The target is UPF0102 protein DRI98_07535, from Bacteroidota.

Target sequence: MNHCDIGRNAEQLAVGFLRARGYHIWRTNWRWGKKELDIVATFGGLLIVVEVKSMVGNRVNHPSEVVDQRKQRHIVRAAEGFIRVFNSHRPTRFDVIAVIYHAGRIEIEHIENAFRPEVE

Starting minibinder: MRRRTRLFIDILENGDIPAVRYEAGERYPSVVFVGSDVDAPEYRRRFDEEDVVAVFTFPLELSNKKLYVVFVLFRLRE

Predicted complex (target, then binder):
């Protein structure tokens, strides 16, 4: 398993997982200048911004849901850009999907509402 | 409050067709198939076809093997 395949495969798995659970995928790998979003979807009237994390290994255990604060701010700013570009009025939720590759098994964990924008 | 959902996908080596797996306690029984030659209609026929709502298939490349992942969405039963 090489590292490029791991990342691309994880995003495809996350999209498949979300679609199977009734999400409508709006964009994947959205780029606008330096801004990037892995998955933008809609569900239940919400705009769902999903960050996909992938890893190989043994349950290092501490939650794959942790996205460091600098990355969270980047994602929030990218989502603001998306909202402006597409004139979305939907409330926004930020989720994480972790894809963990084990020997002989893939684990997918979906964490709804994993983080929210900080108030300044 | 955060909601967490887990799914496990078993990968079988040497051309075996993966068994159907459900996460224990999962409310939405979605089934994922991973195989080298995936026939989603054939996998669907292994289950009560009245309950199948949709099938999604996409490629997955692992360990120099090309596999196909099949998500099968089932109608929920109470």
């Amino acid at each position: 398993m090489n590292h490029c395949d791991i990342g691309r495969n994880a995003e495809q798995l996350a999209v498949g997982f979300l679609r199977a659970r009734g999400y409508h995928i709006w964009r994947t790998n959205w780029r606008w200048g330096k801004k990037e979003l892995d998955i933008v979807a809609t569900f239940g009237g919400l705009l769902i911004v999903v960050e996909v994390k992938s890893m190989v290994g043994n349950r290092v255990n501490h939650p794959s849901e942790v996205v460091d604060q600098r990355k969270q701010r980047h994602i929030v700013r990218a989502a603001e850009g998306f909202i402006r570009v597409f004139n979305s009025h939907r409330p926004t939720r930020f989720d994480v999907i972790a894809v963990i590759y084990h020997a002989g098994r893939i684990e997918i964990e979906h964490i709804e509402n994993a983080f929210r924008p900080e108030v300044e | 409050m955060r909601r967490r959902t887990r799914l496990f996908i078993d990968i079988l080596e040497n051309g075996d067709i993966p068994a159907v797996r459900y996460e224990a306690g999962e409310r939405y029984p979605s089934v994922v198939f991973v195989g080298s030659d995936v026939d989603a209609p054939e996998y669907r026929r292994r289950f009560d076809e009245e309950d199948v709502v949709a099938v999604f298939t996409f490629p997955l490349e692992l360990s120099n093997k090309k596999l196909y992942v099949v998500f099968v969405l089932f109608r929920l039963r109470e």

Every structure and binding outcome here is a computed prediction, and nothing has been measured.

Problem: Is predicted binding to the target diminished in the binder's p.Glu26Thr variant?

Solution: No, it is about the same, and the starting design remains the running best. In a binder loop, Glu26 forms a salt bridge with target Arg21, which threonine only grazes. That bridge appears dispensable.

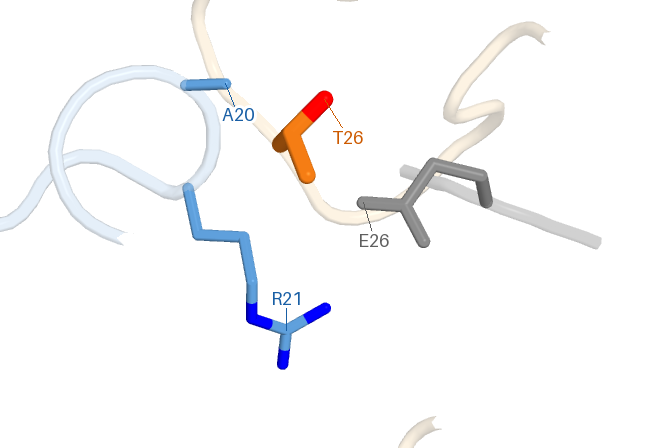
The p.Glu26Thr change near target Ala20 and Arg21, with the old binder overlaid on the new pose, the old side chain gray, the new one orange and target residues blue. Throughout, dashed lines are the polar contacts of just the one model drawn; some don't hold up in repeat predictions, and the text doesn't count them.

Problem: Could you tell me whether p.Phe58Val loses or gains predicted affinity relative to the running best?

Solution: It gains predicted affinity and is kept. On the binder's fourth strand, Phe58 rests against target Gln12, Leu13 and Gly16; valine retains the first two. A smaller side chain suited to strands may fit this helix more comfortably.

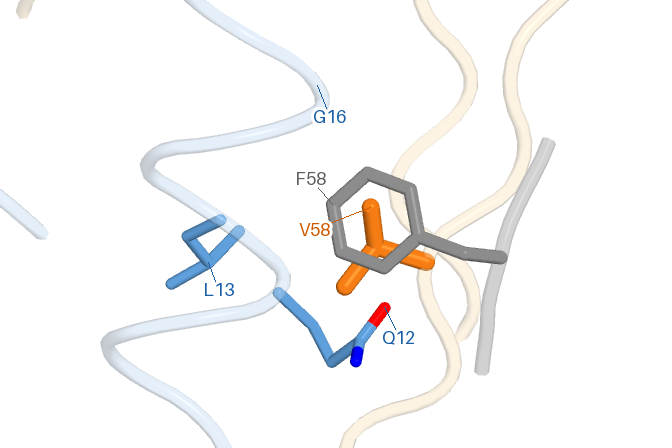
The p.Phe58Val change beside target Gln12, Leu13 and Gly16.

Problem: Is p.Glu23Lys predicted to be the better binder here?

Solution: No, it is predicted comparable and is set aside. Neither residue at this second-strand position holds a lasting target contact, which may explain why reversing the charge matters little. Elsewhere, binder Ile9 picks up packing against target Ile108.

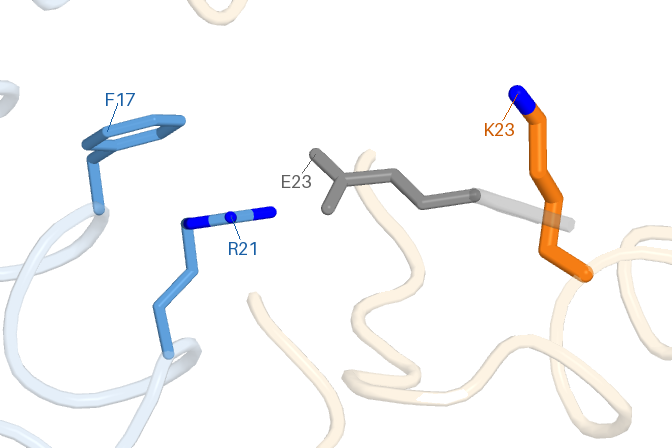
The p.Glu23Lys change with target Phe17 and Arg21.

Problem: In modelled binding, is p.Met1Glu an improvement or a regression?

Solution: A predicted improvement, and it carries forward. At the binder's tip, Met1 brushes target Asn113, while glutamate brushes Glu112 as well. Such faint contacts do not explain the gain.

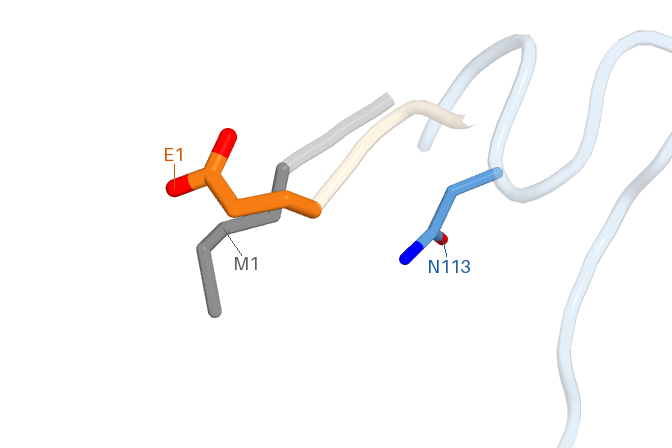
The p.Met1Glu change near target Asn113.

Problem: Suppose p.Arg3Asn enters the binder. What happens to binding?

Solution: It is expected to weaken, so Arg3 stays. Both residues at this first-strand position pack against target Glu112 and pair with its backbone. Binder Arg2 loses its packing on target Ala114, while binder Glu26 gains a bridge to target Arg21. Removing a positive charge beside acidic Glu112 may be the cost.

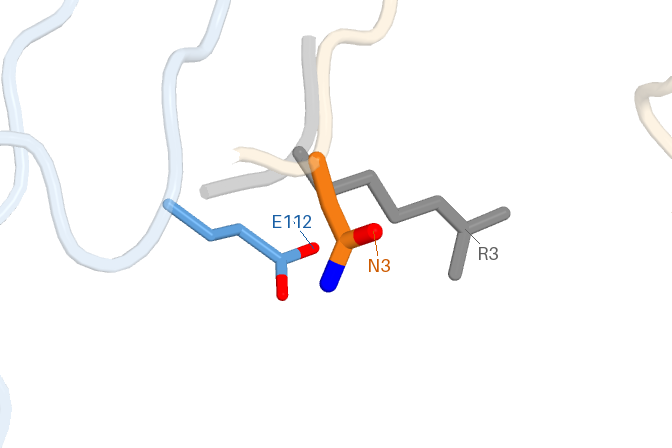
The p.Arg3Asn change beside target Glu112.

Problem: Is predicted binding diminished by p.Arg2Pro, p.Tyr22Phe and p.Leu73Arg together?

Solution: No, predicted binding is enhanced, and all three are kept. In the binder's opening loop, proline gives up arginine's packing on target Ile111 and Ala114 and its hydrogen bond to the latter's backbone. On the second strand, Tyr22 only skims target Arg21, whereas Phe22 lies against target Phe17. On the fifth, Arg73 meets target Ala20 as leucine does. The aromatic packing plausibly helps, but this variant cannot apportion credit.

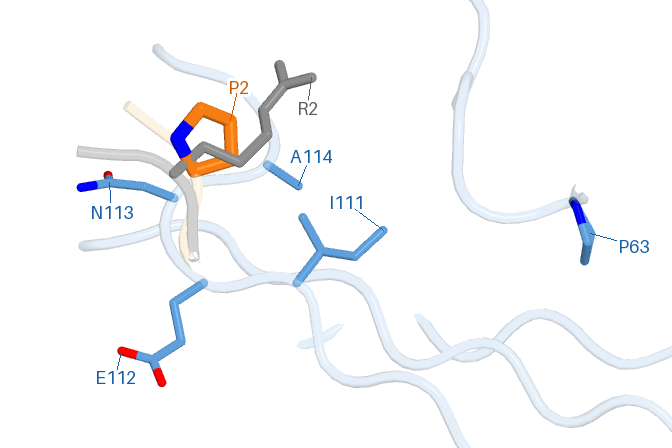
The p.Arg2Pro change with target Pro63, Ile111, Glu112, Asn113 and Ala114.

Problem: Would you tell me whether combining p.Arg3Lys, p.Arg27Glu and p.Pro29Ala loses or gains affinity?

Solution: It gains predicted affinity and becomes the running best. Lys3 preserves arginine's contacts with target Glu112, though it sits near the similarly charged target Arg21. Binder positions 27, in a loop, and 29, on the third strand, have no stable target partner before or after.

Elsewhere, binder Phe22 and Ser30 settle onto target Ala20, and binder Phe56 onto target Val15. Binder Glu61 leaves the like charge of target Asp5, while binder Leu7 and Leu60 lose packing on target Ile108 and Leu13, respectively. Removing a strand proline might let the sheet adjust, but no change is tested alone.

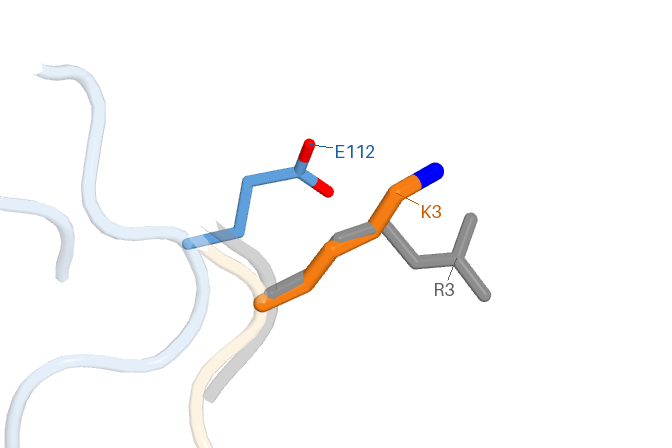
The p.Arg3Lys change beside target Glu112.

Problem: Is p.Glu26Val predicted to bind better than the running best?

Solution: No, it is predicted worse and is dropped. Neither loop residue engages the target consistently here. Binder Leu7 and Leu60 regain their packing, so the contacts leave the loss unexplained.

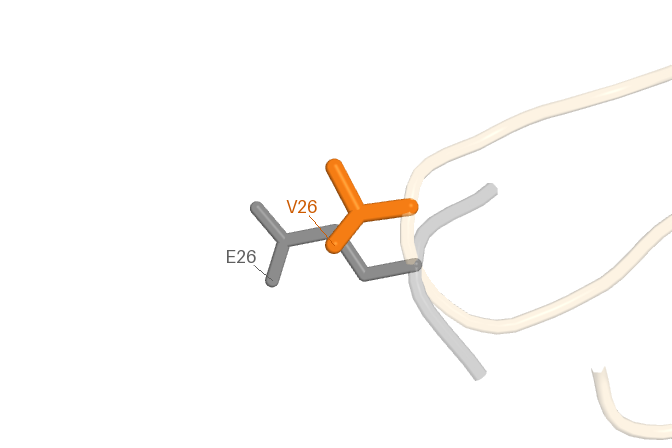
The p.Glu26Val change, with no target residue close enough to draw.

Problem: For binding, is p.Glu23Arg an improvement or a regression?

Solution: A predicted regression, so Glu23 stays. By now, binder Glu23 packs against target Arg21 and forms a salt bridge with it; arginine hardly reaches that partner. Losing the attraction probably hurts, whereas the earlier lysine variant has no such bridge to lose. Added packing by binder Ala24 and Leu60 does not compensate.

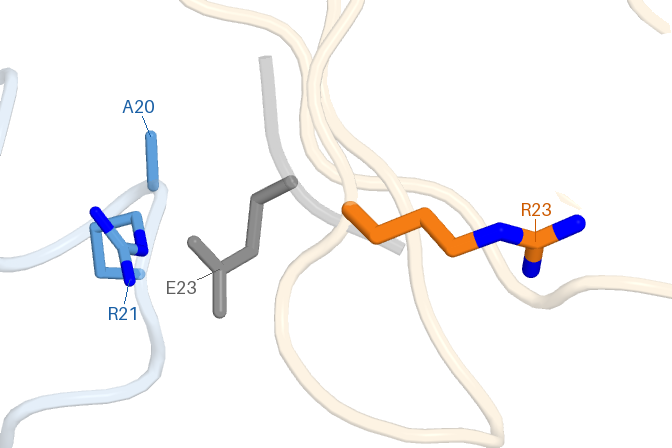
The p.Glu23Arg change near target Ala20 and Arg21.

Problem: Suppose we introduce p.Phe56Tyr. What becomes of binding?

Solution: Little difference is predicted, and Phe56 remains. From the fourth strand, either ring covers target Val15, Gly16 and Arg19. The added hydroxyl seems to offer nothing further.

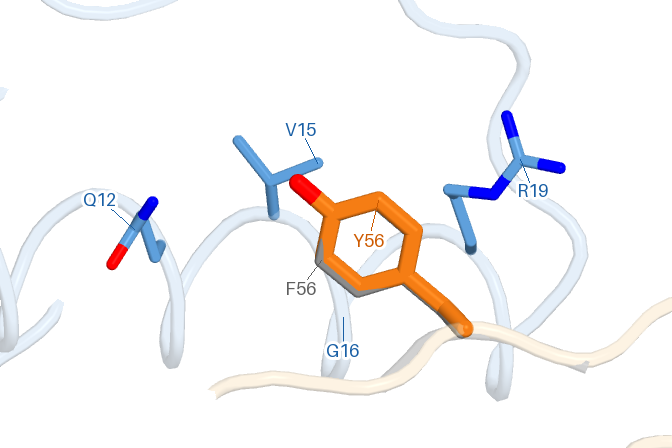
The p.Phe56Tyr change with target Gln12, Val15, Gly16 and Arg19.

Problem: Is binding diminished in the p.Glu61Gln variant?

Solution: No, it is predicted to hold level, and the change is not kept. On the fourth strand, Glu61 grazes target Met1, while glutamine grazes target Asp5 and Asn9. Charge probably matters little at so marginal a contact.

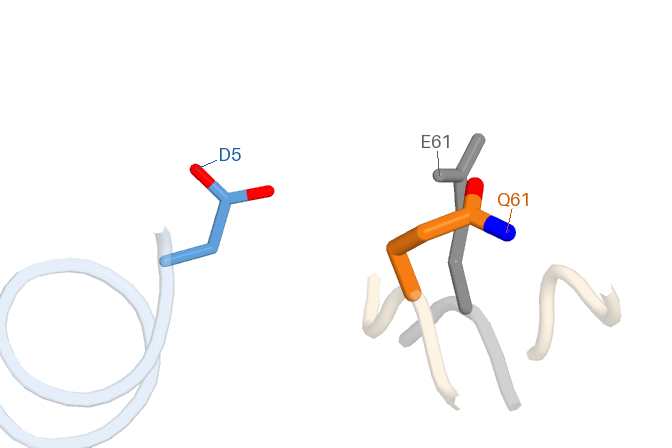
The p.Glu61Gln change near target Asp5.

Problem: Can you tell me whether p.Arg4Met loses or gains affinity?

Solution: Neither gain nor loss is predicted, so Arg4 stays. On the first strand, methionine replaces a salt bridge to target Glu109 with packing and still leans on target Ile111. A long side chain may be enough here, even without charge.

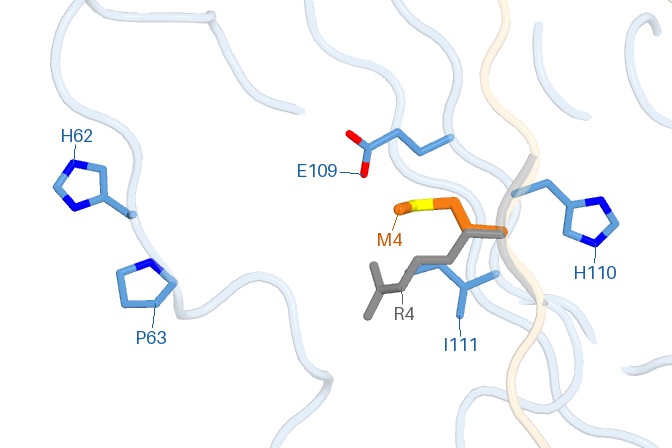
The p.Arg4Met change with target His62, Pro63, Glu109, His110 and Ile111.

Problem: Is p.Pro2Arg predicted to be the better binder?

Solution: No, it is predicted comparable, and Pro2 remains. Restoring arginine replaces proline's glancing contacts with packing on target Ile111 and a hydrogen bond to the backbone of target Ala114. The level result suggests that the earlier combined gain owes more to binder position 22, 73 or both.

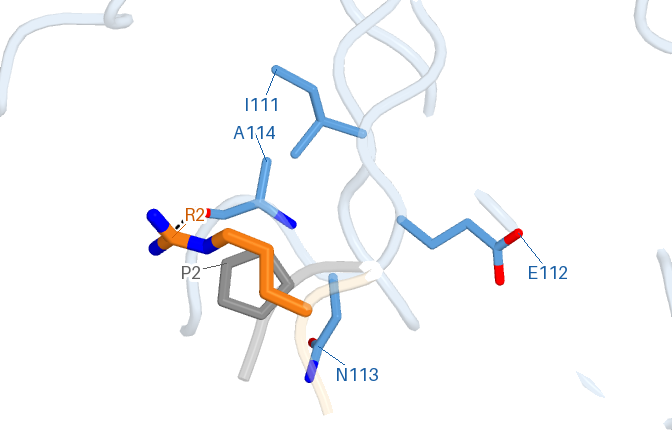
The p.Pro2Arg change beside target Ile111, Glu112, Asn113 and Ala114.

Problem: Is p.Phe71Leu an improvement or a regression over the running best?

Solution: A regression in predicted binding, and it is discarded. From the fifth strand, Phe71 spans target Leu13, Gly16, Phe17 and Ala20; leucine reaches only Gly16 and Ala20. Those small residues leave a shallow patch on the helix that a broad ring probably fills better.

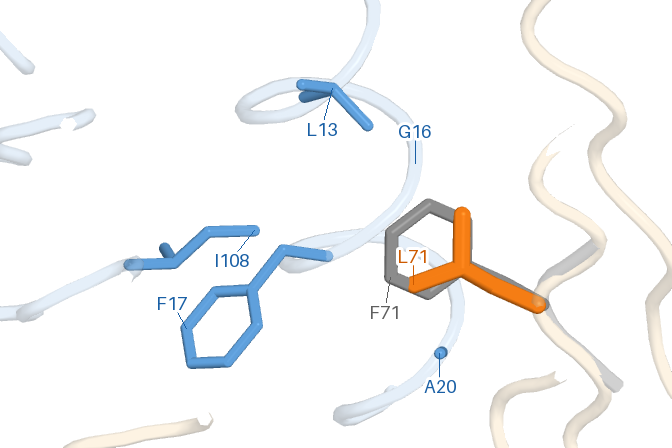
The p.Phe71Leu change with target Leu13, Gly16, Phe17, Ala20 and Ile108.

Problem: Suppose p.Tyr28Asp, p.Phe47Leu and p.Val70Ile arrive together. How does binding respond?

Solution: It is expected to weaken, and none is kept. These binder positions, in the third strand, a loop and the fifth strand, lack persistent target contacts before and after. Binder Arg73 loses a hydrogen bond to the backbone of target Ala20, although binder Ala24 and Leu60 gain packing. An indirect effect through the fold is possible, but no single change can be blamed.

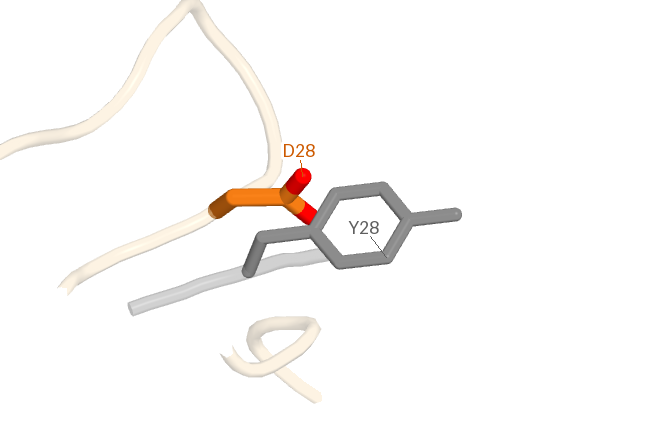
The p.Tyr28Asp change, with no target residue near enough to show.

Problem: Is predicted binding diminished by p.Arg73His?

Solution: Yes, predicted binding is greatly diminished, so Arg73 stays. Arginine lies against target Ala20 and Gly22 and hydrogen-bonds to the Ala20 backbone, whereas histidine merely brushes Ala20. Histidine probably lacks the reach to bond at this helix end. Renewed packing by binder Leu7 and Leu60 does not rescue the variant.

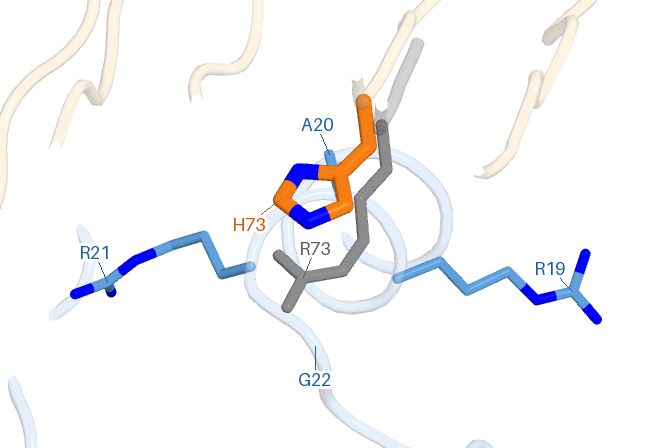
The p.Arg73His change with target Arg19, Ala20, Arg21 and Gly22.

Problem: Could you say whether p.Glu23Asp loses or gains affinity?

Solution: Predicted affinity is about the same, and Glu23 remains. Both acids pack against target Arg21 and form the salt bridge, suggesting that charge matters more than length here.

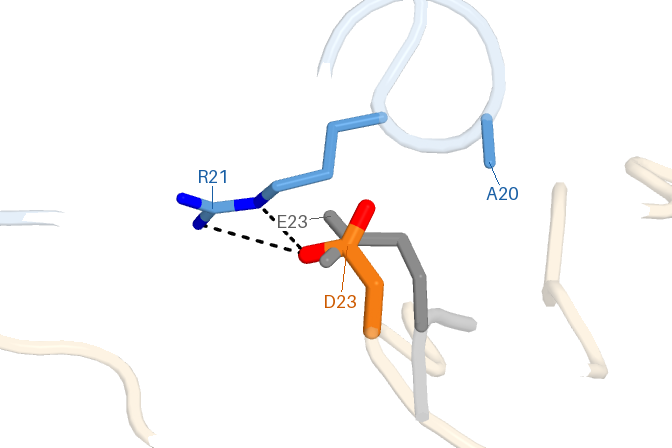
The p.Glu23Asp change near target Ala20 and Arg21.

Problem: Is the p.Phe74Leu variant predicted to be the better binder?

Solution: Yes, it is predicted better and becomes the running best. Neither residue at this fifth-strand position keeps in contact with the target, but binder Phe22 gains packing against target Arg21. The benefit may be indirect, through a small adjustment of the sheet.

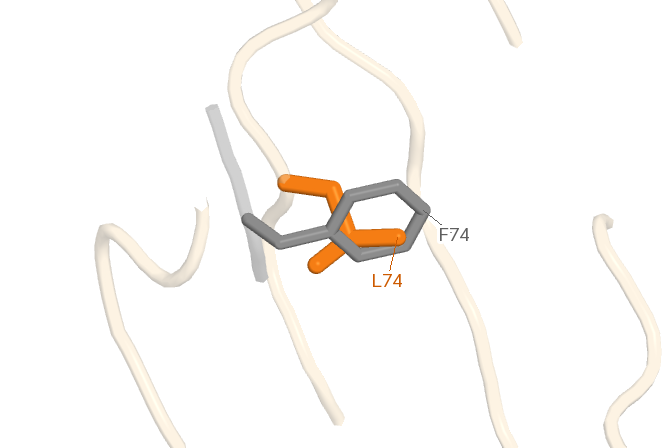
The p.Phe74Leu change, with no target residue within drawing range.

Problem: Are p.Glu61Asp, p.Phe71Leu and p.Arg73Pro together an improvement or a regression?

Solution: A large predicted regression, and none carries forward. Binder position 61 has no stable target partner either way. Leu71 trades the ring's broad packing for a light touch on target Ala20, and Pro73 loses arginine's contacts entirely.

The binder shifts on the target: its Glu23 loses the salt bridge, its Ser30 releases target Ala20, and its own Arg21 approaches the like charge of target Arg105. Binder Ala54 and Phe56 find some new packing. Leu71 is already unfavorable alone, and proline may also distort the strand, though their shares cannot be separated.

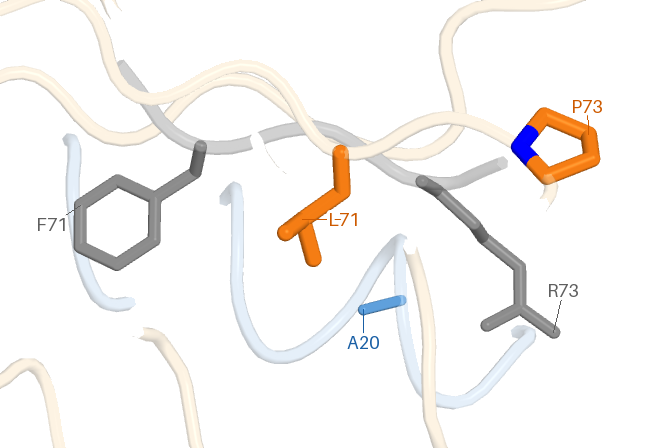
The p.Phe71Leu and p.Arg73Pro changes near target Ala20, with the old binder overlaid on the new pose.

The overall best carries p.Met1Glu, p.Arg2Pro, p.Arg3Lys, p.Tyr22Phe, p.Arg27Glu, p.Pro29Ala, p.Phe58Val, p.Leu73Arg and p.Phe74Leu. It is predicted to bind far better than the start, with a confidently modelled interface.

Final sequence: EPKRTRLFIDILENGDIPAVRFEAGEEYASVVFVGSDVDAPEYRRRFDEEDVVAVFTVPLELSNKKLYVVFVRLRLRE

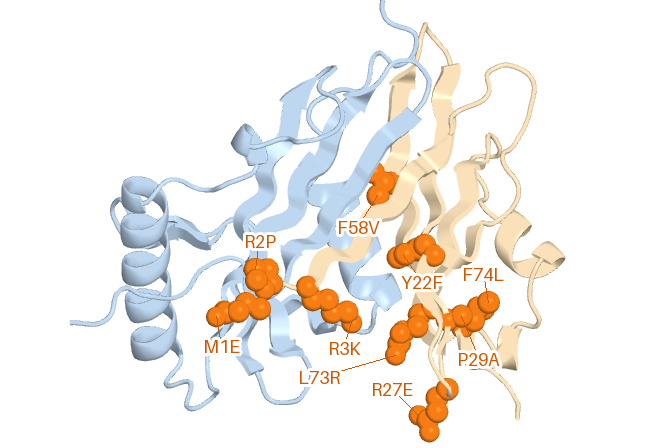
The final complex, with the target pale blue, the binder pale orange and side chains that differ from the start as orange spheres.

What, then, does this target want? The predictions favor a binder strand, roughly positions 3 to 11, that pairs with the target backbone from Glu112 to Gly104. Along it, binder Arg6 meets target Glu107 and Glu109, and binder Asp10 meets target Arg105. A long, positive side chain appears to suit position 3, while position 4 accepts methionine as well as arginine.

Against the target helix, they favor a broad aromatic ring at binder position 71, compact valine at 58, and phenylalanine or tyrosine at 56. Near the helix end, they favor arginine at 73, reaching the backbone of target Ala20, and an acid at 23 facing target Arg21, with binder Phe22 packed alongside.

They argue against asparagine at binder position 3, valine at 26, leucine at 71, arginine at 23 once its salt bridge has formed, and especially histidine at 73. Proline there is suspect too, though it is tested only in combination.